Scientist: The target is a biotin/lipoyl-containing protein from Deinococcus.

Target sequence: ATELKLPDVGDNIEQGTVVTALVKAGDSVTEGQPIIEIGTDKAVIEVPAEVTGTVEAVNGTVGDTVKVGGVIATLRGGTSTPAAPARG

Starting nanobody: QVQLQESGGGLVQAGGSLRLSCTASGRTSRIKAMGWFRQAPGKEREFVATVFLWTGRTDYADSVKGRFTISRDNAKNTVYLQMNSLKPEDTAVYYCAAYKNYYDPRSLDAAYWGQGTQVTVSS

Backbone model:
């Protein structure tokens, strides 16, 4: 599984608050697709999926605080992807 | 690389309207947000509006809320700024900005900038 973490967004921001969970466990996502919106004291940011796959879990509900480096979601490779031809 | 081409600037009387366009070309698939900034003579460049291209979430500076509307046409890689009820204080060079990351689209640290289009609002 691939852990999606709240990235360092600069300006000494150490944490943010979940504004919107844009996906839920079981959803298919594409690399680059926003997964969650996080409110900081400066702006709302969107954190994208780093891989194409399936959401295993979303860690946090609206209003929860997430620290930089904290895991916000877990993804796994989709069932359509791991069947890549073995012939190489 | 991405190039941003603005259009739609000009001279307009107070109370009038203008619509700015910004079209992105090049390797645009990585652009996550686009927006507009402006800079009046002798002032720092300031945020006007932004839109996240996937979700459509918009954000506006307080000074333009209710008068300006940002919109997007992802098929054309274009964003628009509809500016209504223009005031002389809106006079500035308007710059299109594009962001490859999603962390602070109000930031002056955008990945790409247009060359700017002049908007002049006469009284």
């Amino acid at each position: 599984a691939t852990e999606l973490k709240l990235p360092d967004v600069g300006d000494n921001i150490e944490q943010g608050t979940v504004v919107t969970a844009l996906v839920k466990a079981g959803d298919s996502v594409t690399e680059g697709q926003p997964i969650i919106e996080i409110g900081t004291d400066k702006a709302v940011i969107e954190v994208p999926a780093e891989v194409t796959g399936t959401v295993e879990a979303v860690n946090g509900t609206v209003g929860d605080t997430v620290k930089v480096g904290g895991v916000i979601a877990t993804l796994r490779g989709g069932t359509s992807t791991p069947a890549a031809p073995a012939r190489g | 690389q991405v190039q941003l081409q603005e259009s739609g600037g000009g001279l307009v009387q107070a109370g009038g309207s203008l619509r700015l366009s910004c079209t992105a070309s090049g390797r645009t698939s990585r652009i996550k947000a686009m927006g507009w900034f402006r800079q009046a003579p002798g002032k720092e460049r300031e945020f006007v509006a932004t839109v996240f291209l996937w979700t459509g979430r918009t954000d506006y500076a307080d000074s333009v809320k209710g008068r300006f509307t940002i919109s997007r046409d992802n098929a054309k890689n274009t964003v628009y700024l509809q500016m209504n009820s223009l005031k002389p204080e809106d006079t500035a060079v308007y710059y299109c900005a594009a962001y490859k990351n999603y962390y602070d689209p109000r930031s002056l640290d955008a990945a790409y900038w247009g060359q700017g289009t002049q908007v002049t609002v006469s009284s």

Colleague: All the structures and effects here come from computational assessment of the interface, and none from experiment.

Scientist: Numbering each chain sequentially, the first round is P105R, in the nanobody's CDR3. What happens?

Colleague: Predicted binding is weaker. The rigid proline becomes a long, flexible, positively charged arginine. Neither version has a reliably modelled position on the target, so no contact explains the difference. The starting design remains the parent.

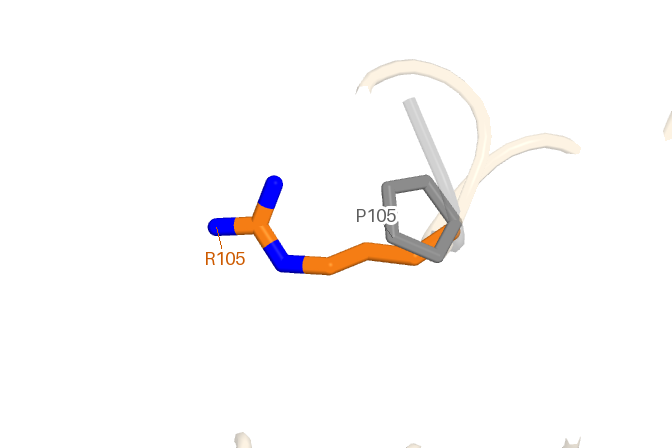
Close-up of P105R, with the old binder overlaid on the new pose, the old side chain gray and the new one orange; target residues, blue in these close-ups, are too distant to appear. Only one of the repeated predictions is pictured each time, with dashes for its possible hydrogen bonds; the discussion ignores those that don't recur across predictions.

Scientist: What about T55V, in CDR2?

Colleague: It underperforms in silico. Valine keeps threonine's branched shape but has a methyl in place of the hydroxyl. That could remove a hydrogen bond, though the binding geometry is too uncertain in both designs to say.

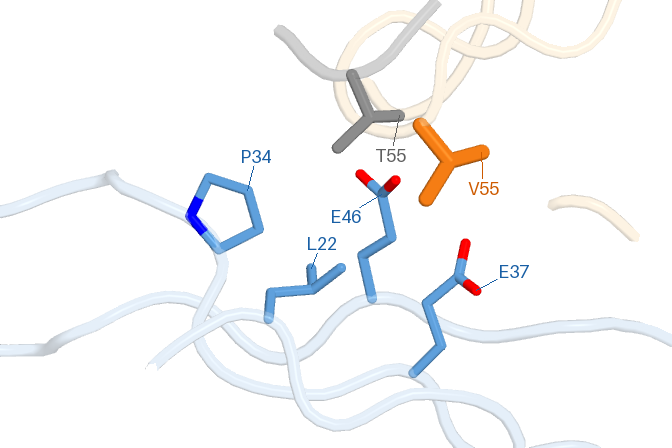
Close-up of T55V with target Leu22, Pro34, Glu37 and Glu46.

Scientist: And R57K, in the same loop?

Colleague: This variant is predicted to bind more weakly. Lysine preserves the positive charge but lacks arginine's broad, hydrogen-bonding guanidinium group. With no dependable model of either complex, I can't tie the loss to a particular partner.

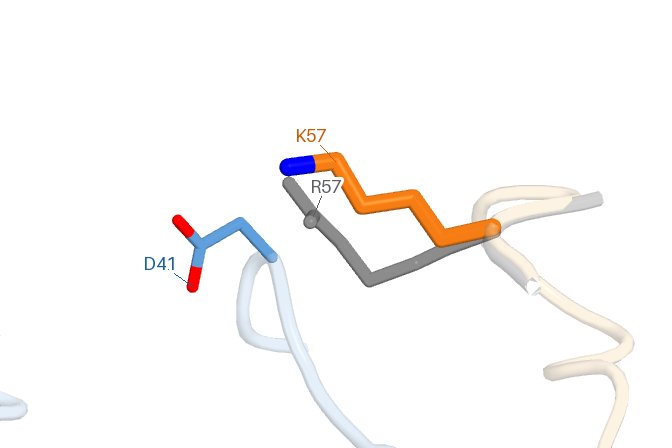
Close-up of R57K near target Asp41, with the old binder overlaid on the new pose.

Scientist: How does W54G, also in CDR2, fare?

Colleague: It is computed to be unfavorable. Glycine removes a large aromatic surface and loosens the backbone. Either could matter, but the nanobody's placement is unresolved before and after, so Trp54 stays without a clear explanation.

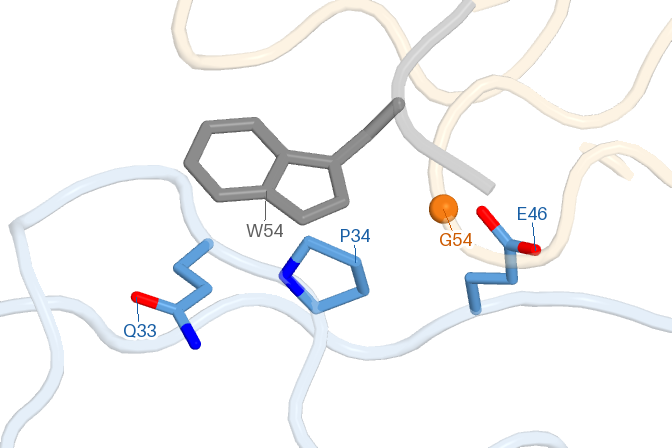
Close-up of W54G with target Gln33, Pro34 and Glu46.

Scientist: Back at binder position 55, what does T55D do?

Colleague: Predicted binding is weaker than the parent's. Aspartate brings a negative charge and, like valine, gives up the hydroxyl. There is still no trustworthy interface from which to read a cause.

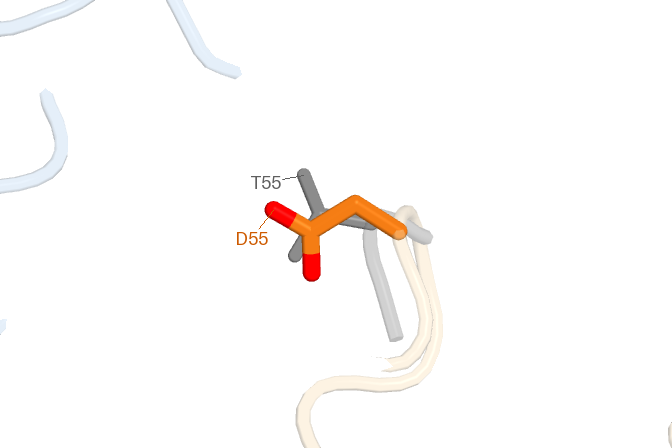
Close-up of T55D, with the old binder overlaid on the new pose and no target residue near enough to draw.

Scientist: And R57N?

Colleague: That underperforms in silico. Asparagine is polar, but shorter than arginine and neutral. The docking remains uncertain, so all we learn is that neither it nor lysine substitutes well. The parent is still the starting sequence.

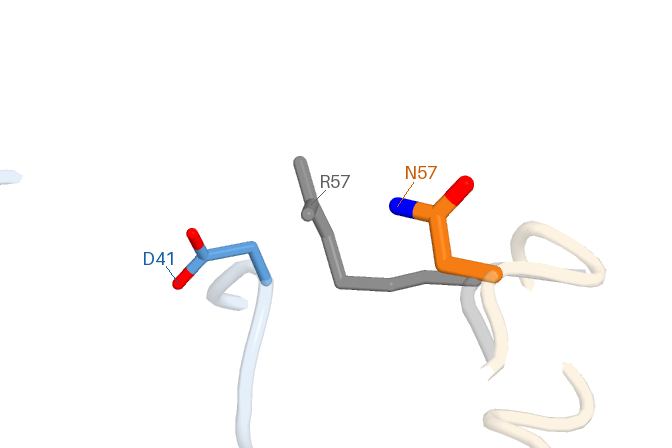
Close-up of R57N near target Asp41, with the old binder overlaid on the new pose.

Scientist: Moving to CDR1, what comes of K32L?

Colleague: Predicted binding is stronger, and this becomes the parent. With lysine the complex is poorly defined; with leucine it takes a definite arrangement, in which binder Leu32 rests against target Pro34 and Pro48. Proline rings offer nonpolar surface, which probably suits a compact hydrocarbon side chain better than a charged one.

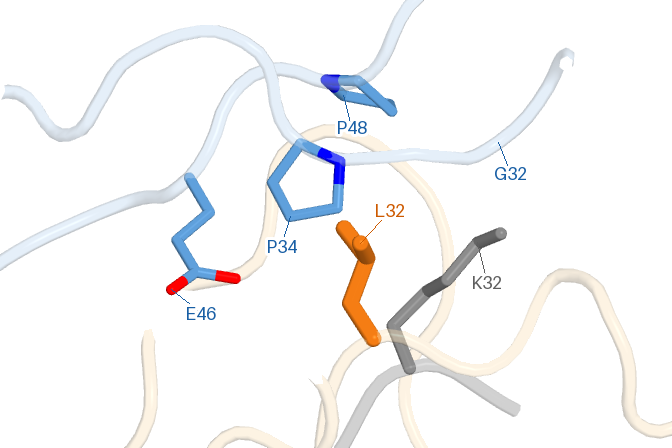
Close-up of K32L with target Gly32, Pro34, Glu46 and Pro48.

Scientist: With Leu32 in place, what about Y102A in CDR3?

Colleague: It is predicted to bind much more tightly. Binder Tyr102 lies against target Pro7, Val47 and Pro48 and hydrogen-bonds to Glu50. Alanine keeps only the Pro7 and Val47 contacts. Meanwhile, binder Trp54 gains packing against target Gly32 and a hydrogen bond to its backbone. My inference is that the bulky tyrosine hinders the overall fit, and trimming it lets CDR2 sit better. Ala102 is carried forward.

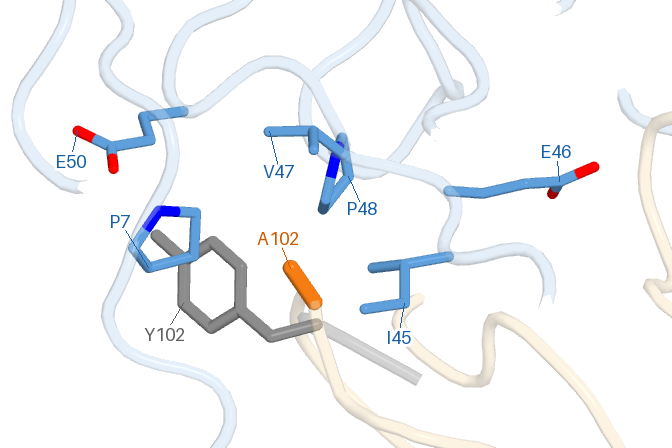
Close-up of Y102A with target Pro7, Val47, Pro48 and Glu50.

Scientist: How does D104F, a little further along CDR3, compare?

Colleague: It is computed to be unfavorable. Binder Asp104 only grazes target Lys42, Ala43 and Ile45, whereas phenylalanine packs against them and reaches Val9 and Ile13. However, binder Trp54 loses its hydrogen bond to the target's Gly32 backbone. The ring may gain local contact by shifting the nanobody at a cost elsewhere, so Asp104 stays.

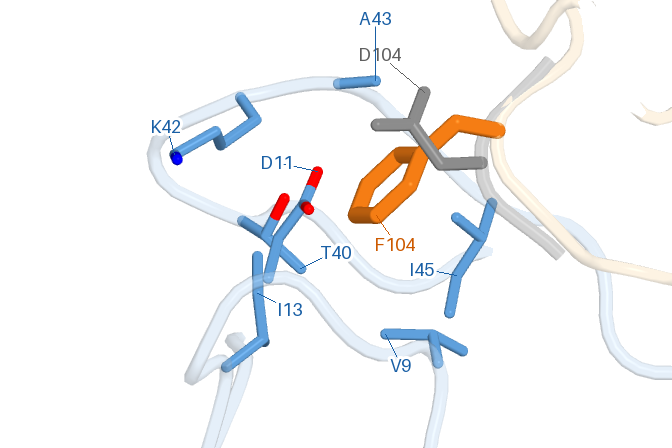
Close-up of D104F with target Val9, Asp11, Ile13, Lys42, Ala43 and Ile45.

Scientist: What does L108R do in that loop?

Colleague: Predicted binding is essentially unchanged. Neither leucine nor arginine touches the target consistently, which probably explains why such different chemistry is tolerated. Binder Trp54 stops packing against target Gly32, with no clear penalty. The parent keeps Leu108.

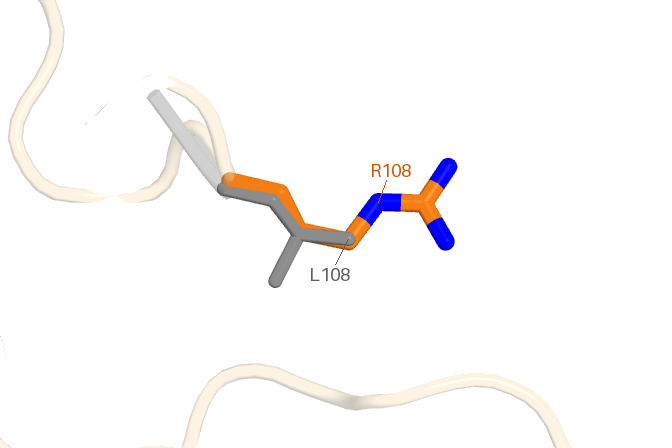
Close-up of L108R, with no target residue near enough to draw.

Scientist: And P105L on this parent?

Colleague: It underperforms badly in silico. Binder Pro105 just brushes target Ala43 and Val44, yet with leucine the complex no longer has a reliable geometry. Since arginine is also unfavorable here, I suspect that proline's constrained backbone helps shape CDR3, or that longer side chains don't fit.

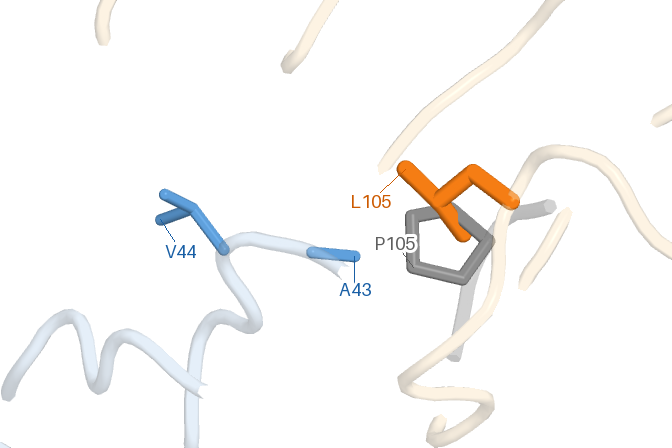
Close-up of P105L with target Ala43 and Val44.

Scientist: What about Y99N, near the start of CDR3?

Colleague: It outperforms the parent in silico. Neither the tyrosine nor the smaller asparagine makes a lasting contact with the target, so the contacts don't account for the gain. An effect on loop shape is possible. Asn99 joins Leu32 and Ala102 in the new parent.

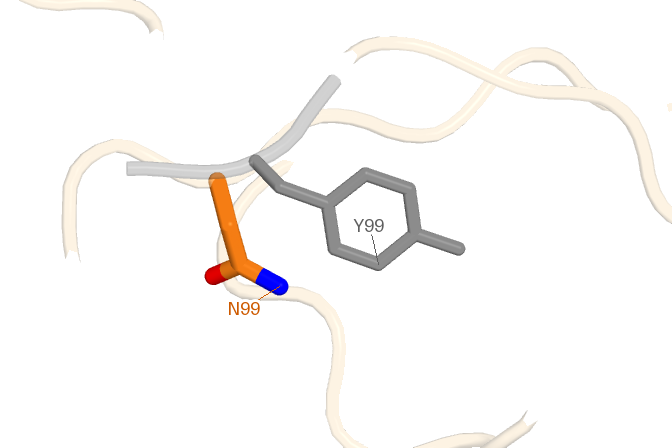
Close-up of Y99N, with no target residue near enough to draw.

Scientist: Returning to CDR2, how does R57H fare?

Colleague: Predicted binding is much weaker. Binder Arg57 lies against target Glu37 and Val44, both in strands, and forms a salt bridge with Glu37. Histidine, shorter and mostly neutral, makes only a hydrogen bond to that glutamate. Because lysine and asparagine also underperform on the starting design, the position seems to need arginine's combination of reach, charge and flat guanidinium group.

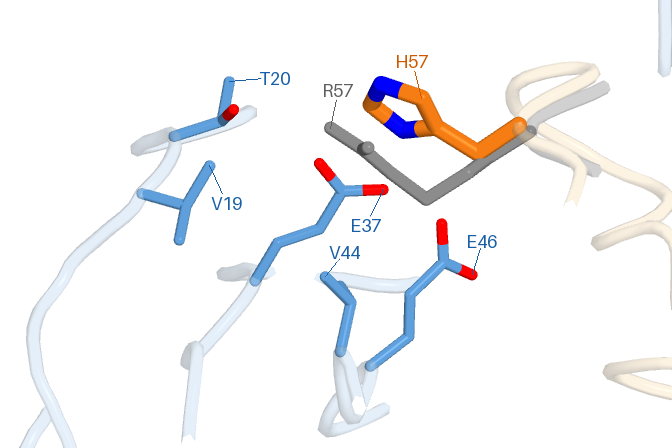
Close-up of R57H with target Val19, Thr20, Glu37, Val44 and Glu46.

Scientist: What is the effect of N101W in CDR3?

Colleague: It is computed to be strongly unfavorable. Binder Asn101 has no persistent partner on the target, while tryptophan reaches target Pro48 and Glu50. But binder Ile31 loses its backbone hydrogen bond to target Arg87, and binder Arg57 no longer packs against Glu37. As with Tyr102, a large ring near this patch may disturb the fit of the other loops.

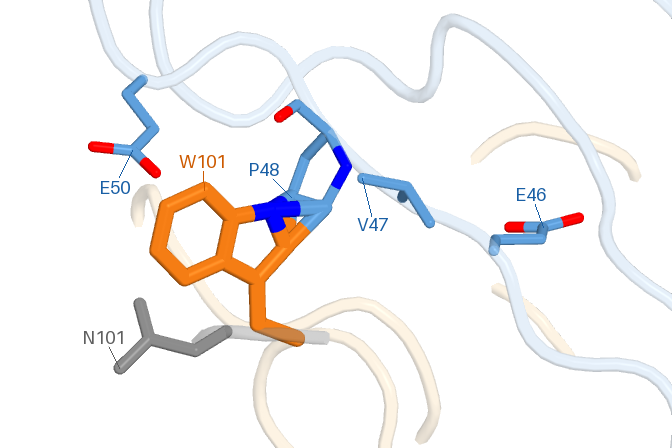
Close-up of N101W with target Glu46, Val47, Pro48 and Glu50.

Scientist: And S29D, in CDR1?

Colleague: It performs about the same as the parent in silico. Serine and aspartate both make only glancing contact with target Arg87. Opposite charges can attract, but no salt bridge appears, so proximity alone seems insufficient. Ser29 stays.

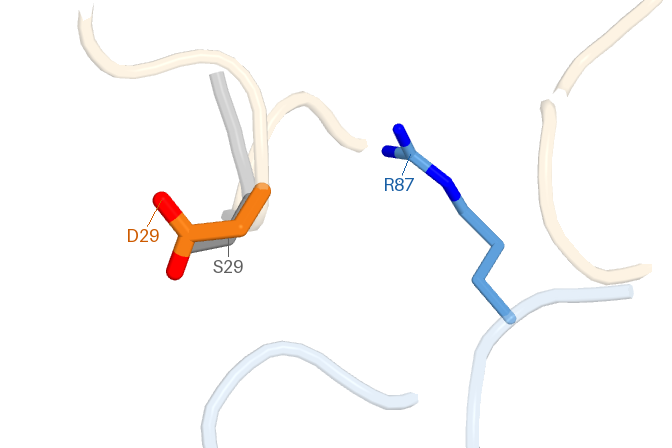
Close-up of S29D with target Arg87.

Scientist: What happens with I31T nearby?

Colleague: The variant is predicted to bind far more weakly. Binder Ile31 hydrogen-bonds through its backbone to target Arg87, whereas threonine has no stable target contact. Binder Leu53 also loses its packing against Arg87, and Trp54 its packing against Ala86 and Arg87. Threonine has the same backbone atoms, so the effect is probably indirect: the larger, nonpolar isoleucine may brace the loops that hold the target's C-terminal tail.

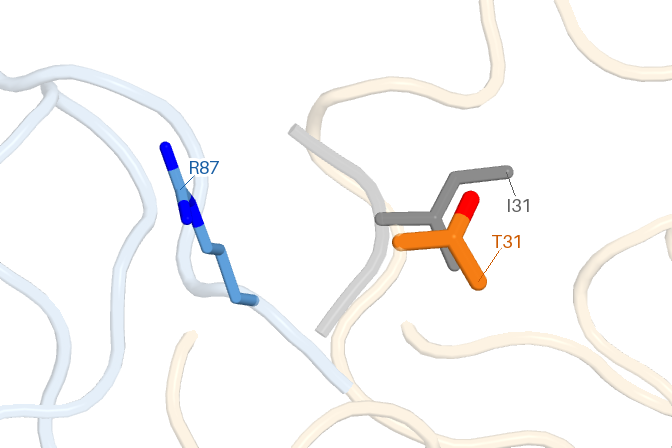
Close-up of I31T with target Arg87.

Scientist: How about T55S in CDR2?

Colleague: Predicted binding is markedly weaker. Binder Thr55 nestles against target Leu22 and Glu46 and hydrogen-bonds to Glu46. Serine keeps that bond and adds one to Glu37, but loses the packing. The hydrogen bond from binder Ile31 to target Arg87 also goes, as does the contact between binder Trp54 and target Ala86. Given the earlier valine and aspartate results, I infer that both threonine's methyl and its hydroxyl matter.

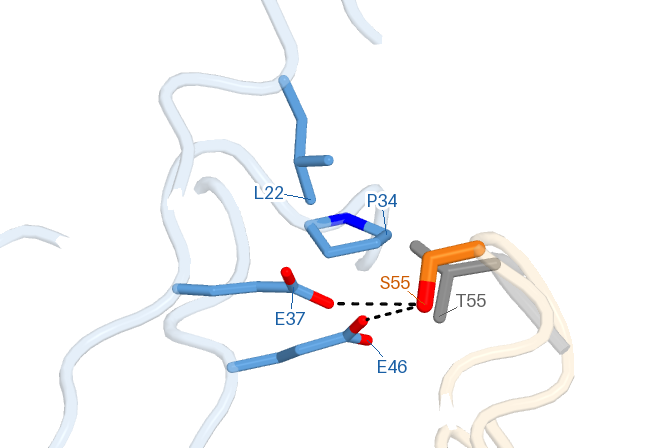
Close-up of T55S with target Leu22, Pro34, Glu37 and Glu46.

Scientist: And L32Y, in CDR1?

Colleague: That replacement is computed to be highly unfavorable. In the parent, binder Leu32 fits against target Pro34, Glu46 and Pro48; with tyrosine, the nanobody has no well-defined placement. Tyrosine may be too bulky, and both it and the original lysine put a polar tip where leucine has only hydrocarbon.

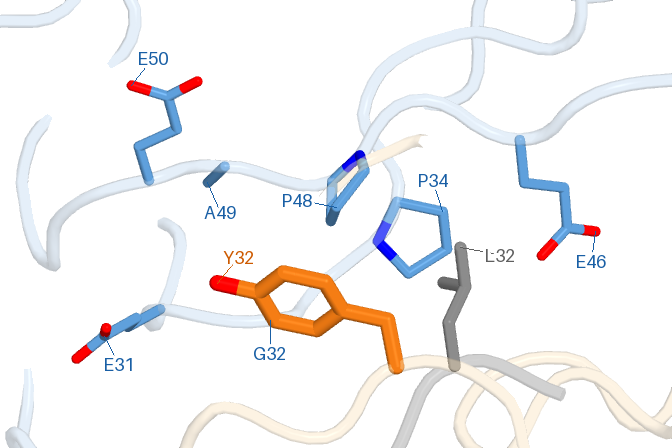
Close-up of L32Y with target Pro34, Glu46, Pro48 and neighboring residues.

Scientist: Which design is best overall?

Colleague: The one carrying K32L, Y102A and Y99N. It is predicted to bind far more tightly than the starting nanobody, and its interface is modelled with confidence.

Final sequence: QVQLQESGGGLVQAGGSLRLSCTASGRTSRILAMGWFRQAPGKEREFVATVFLWTGRTDYADSVKGRFTISRDNAKNTVYLQMNSLKPEDTAVYYCAANKNAYDPRSLDAAYWGQGTQVTVSS

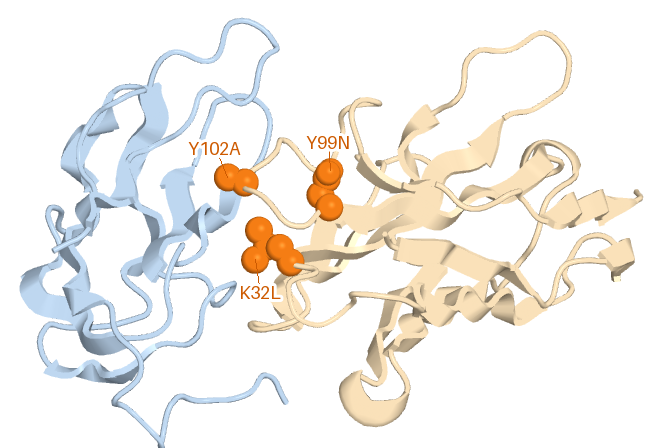
The whole final complex, with the target pale blue, the binder pale orange and the side chains changed by K32L, Y99N and Y102A as orange spheres.

Scientist: So what does this target want from a binder?

Colleague: The predictions favor a compact nonpolar side chain, leucine, at binder position 32, against target Pro34, Glu46 and Pro48. In CDR2 they favor threonine at 55, to pack against target Leu22 and hydrogen-bond to Glu46, and arginine at 57, to pair with Glu37. The broad ring of binder Trp54 spans target Gln33, Pro34 and the tail from Pro85 to Arg87, and hydrogen-bonds to the Gly32 backbone.

That tail is also held by the backbones of binder Thr28 and Ile31, with isoleucine preferred over threonine at 31, and by Leu53 and framework Asn74. Binder Arg30 forms a salt bridge with target Glu31, and Phe52 rests on Glu46, though neither is tested by a replacement.

In CDR3, the predictions favor a small alanine at 102, against target Pro7 and Val47, proline at 105 beside Ala43, and asparagine over tyrosine at 99. Binder Asp104 sits near the like-charged target Asp11, yet still does better than phenylalanine, while the charges introduced at 29 and 108 make little difference. What the predictions discourage is large rings at binder positions 32, 101, 102 and 104, and even conservative replacements at 55 and 57: an added contact is of little use when the fit suffers elsewhere.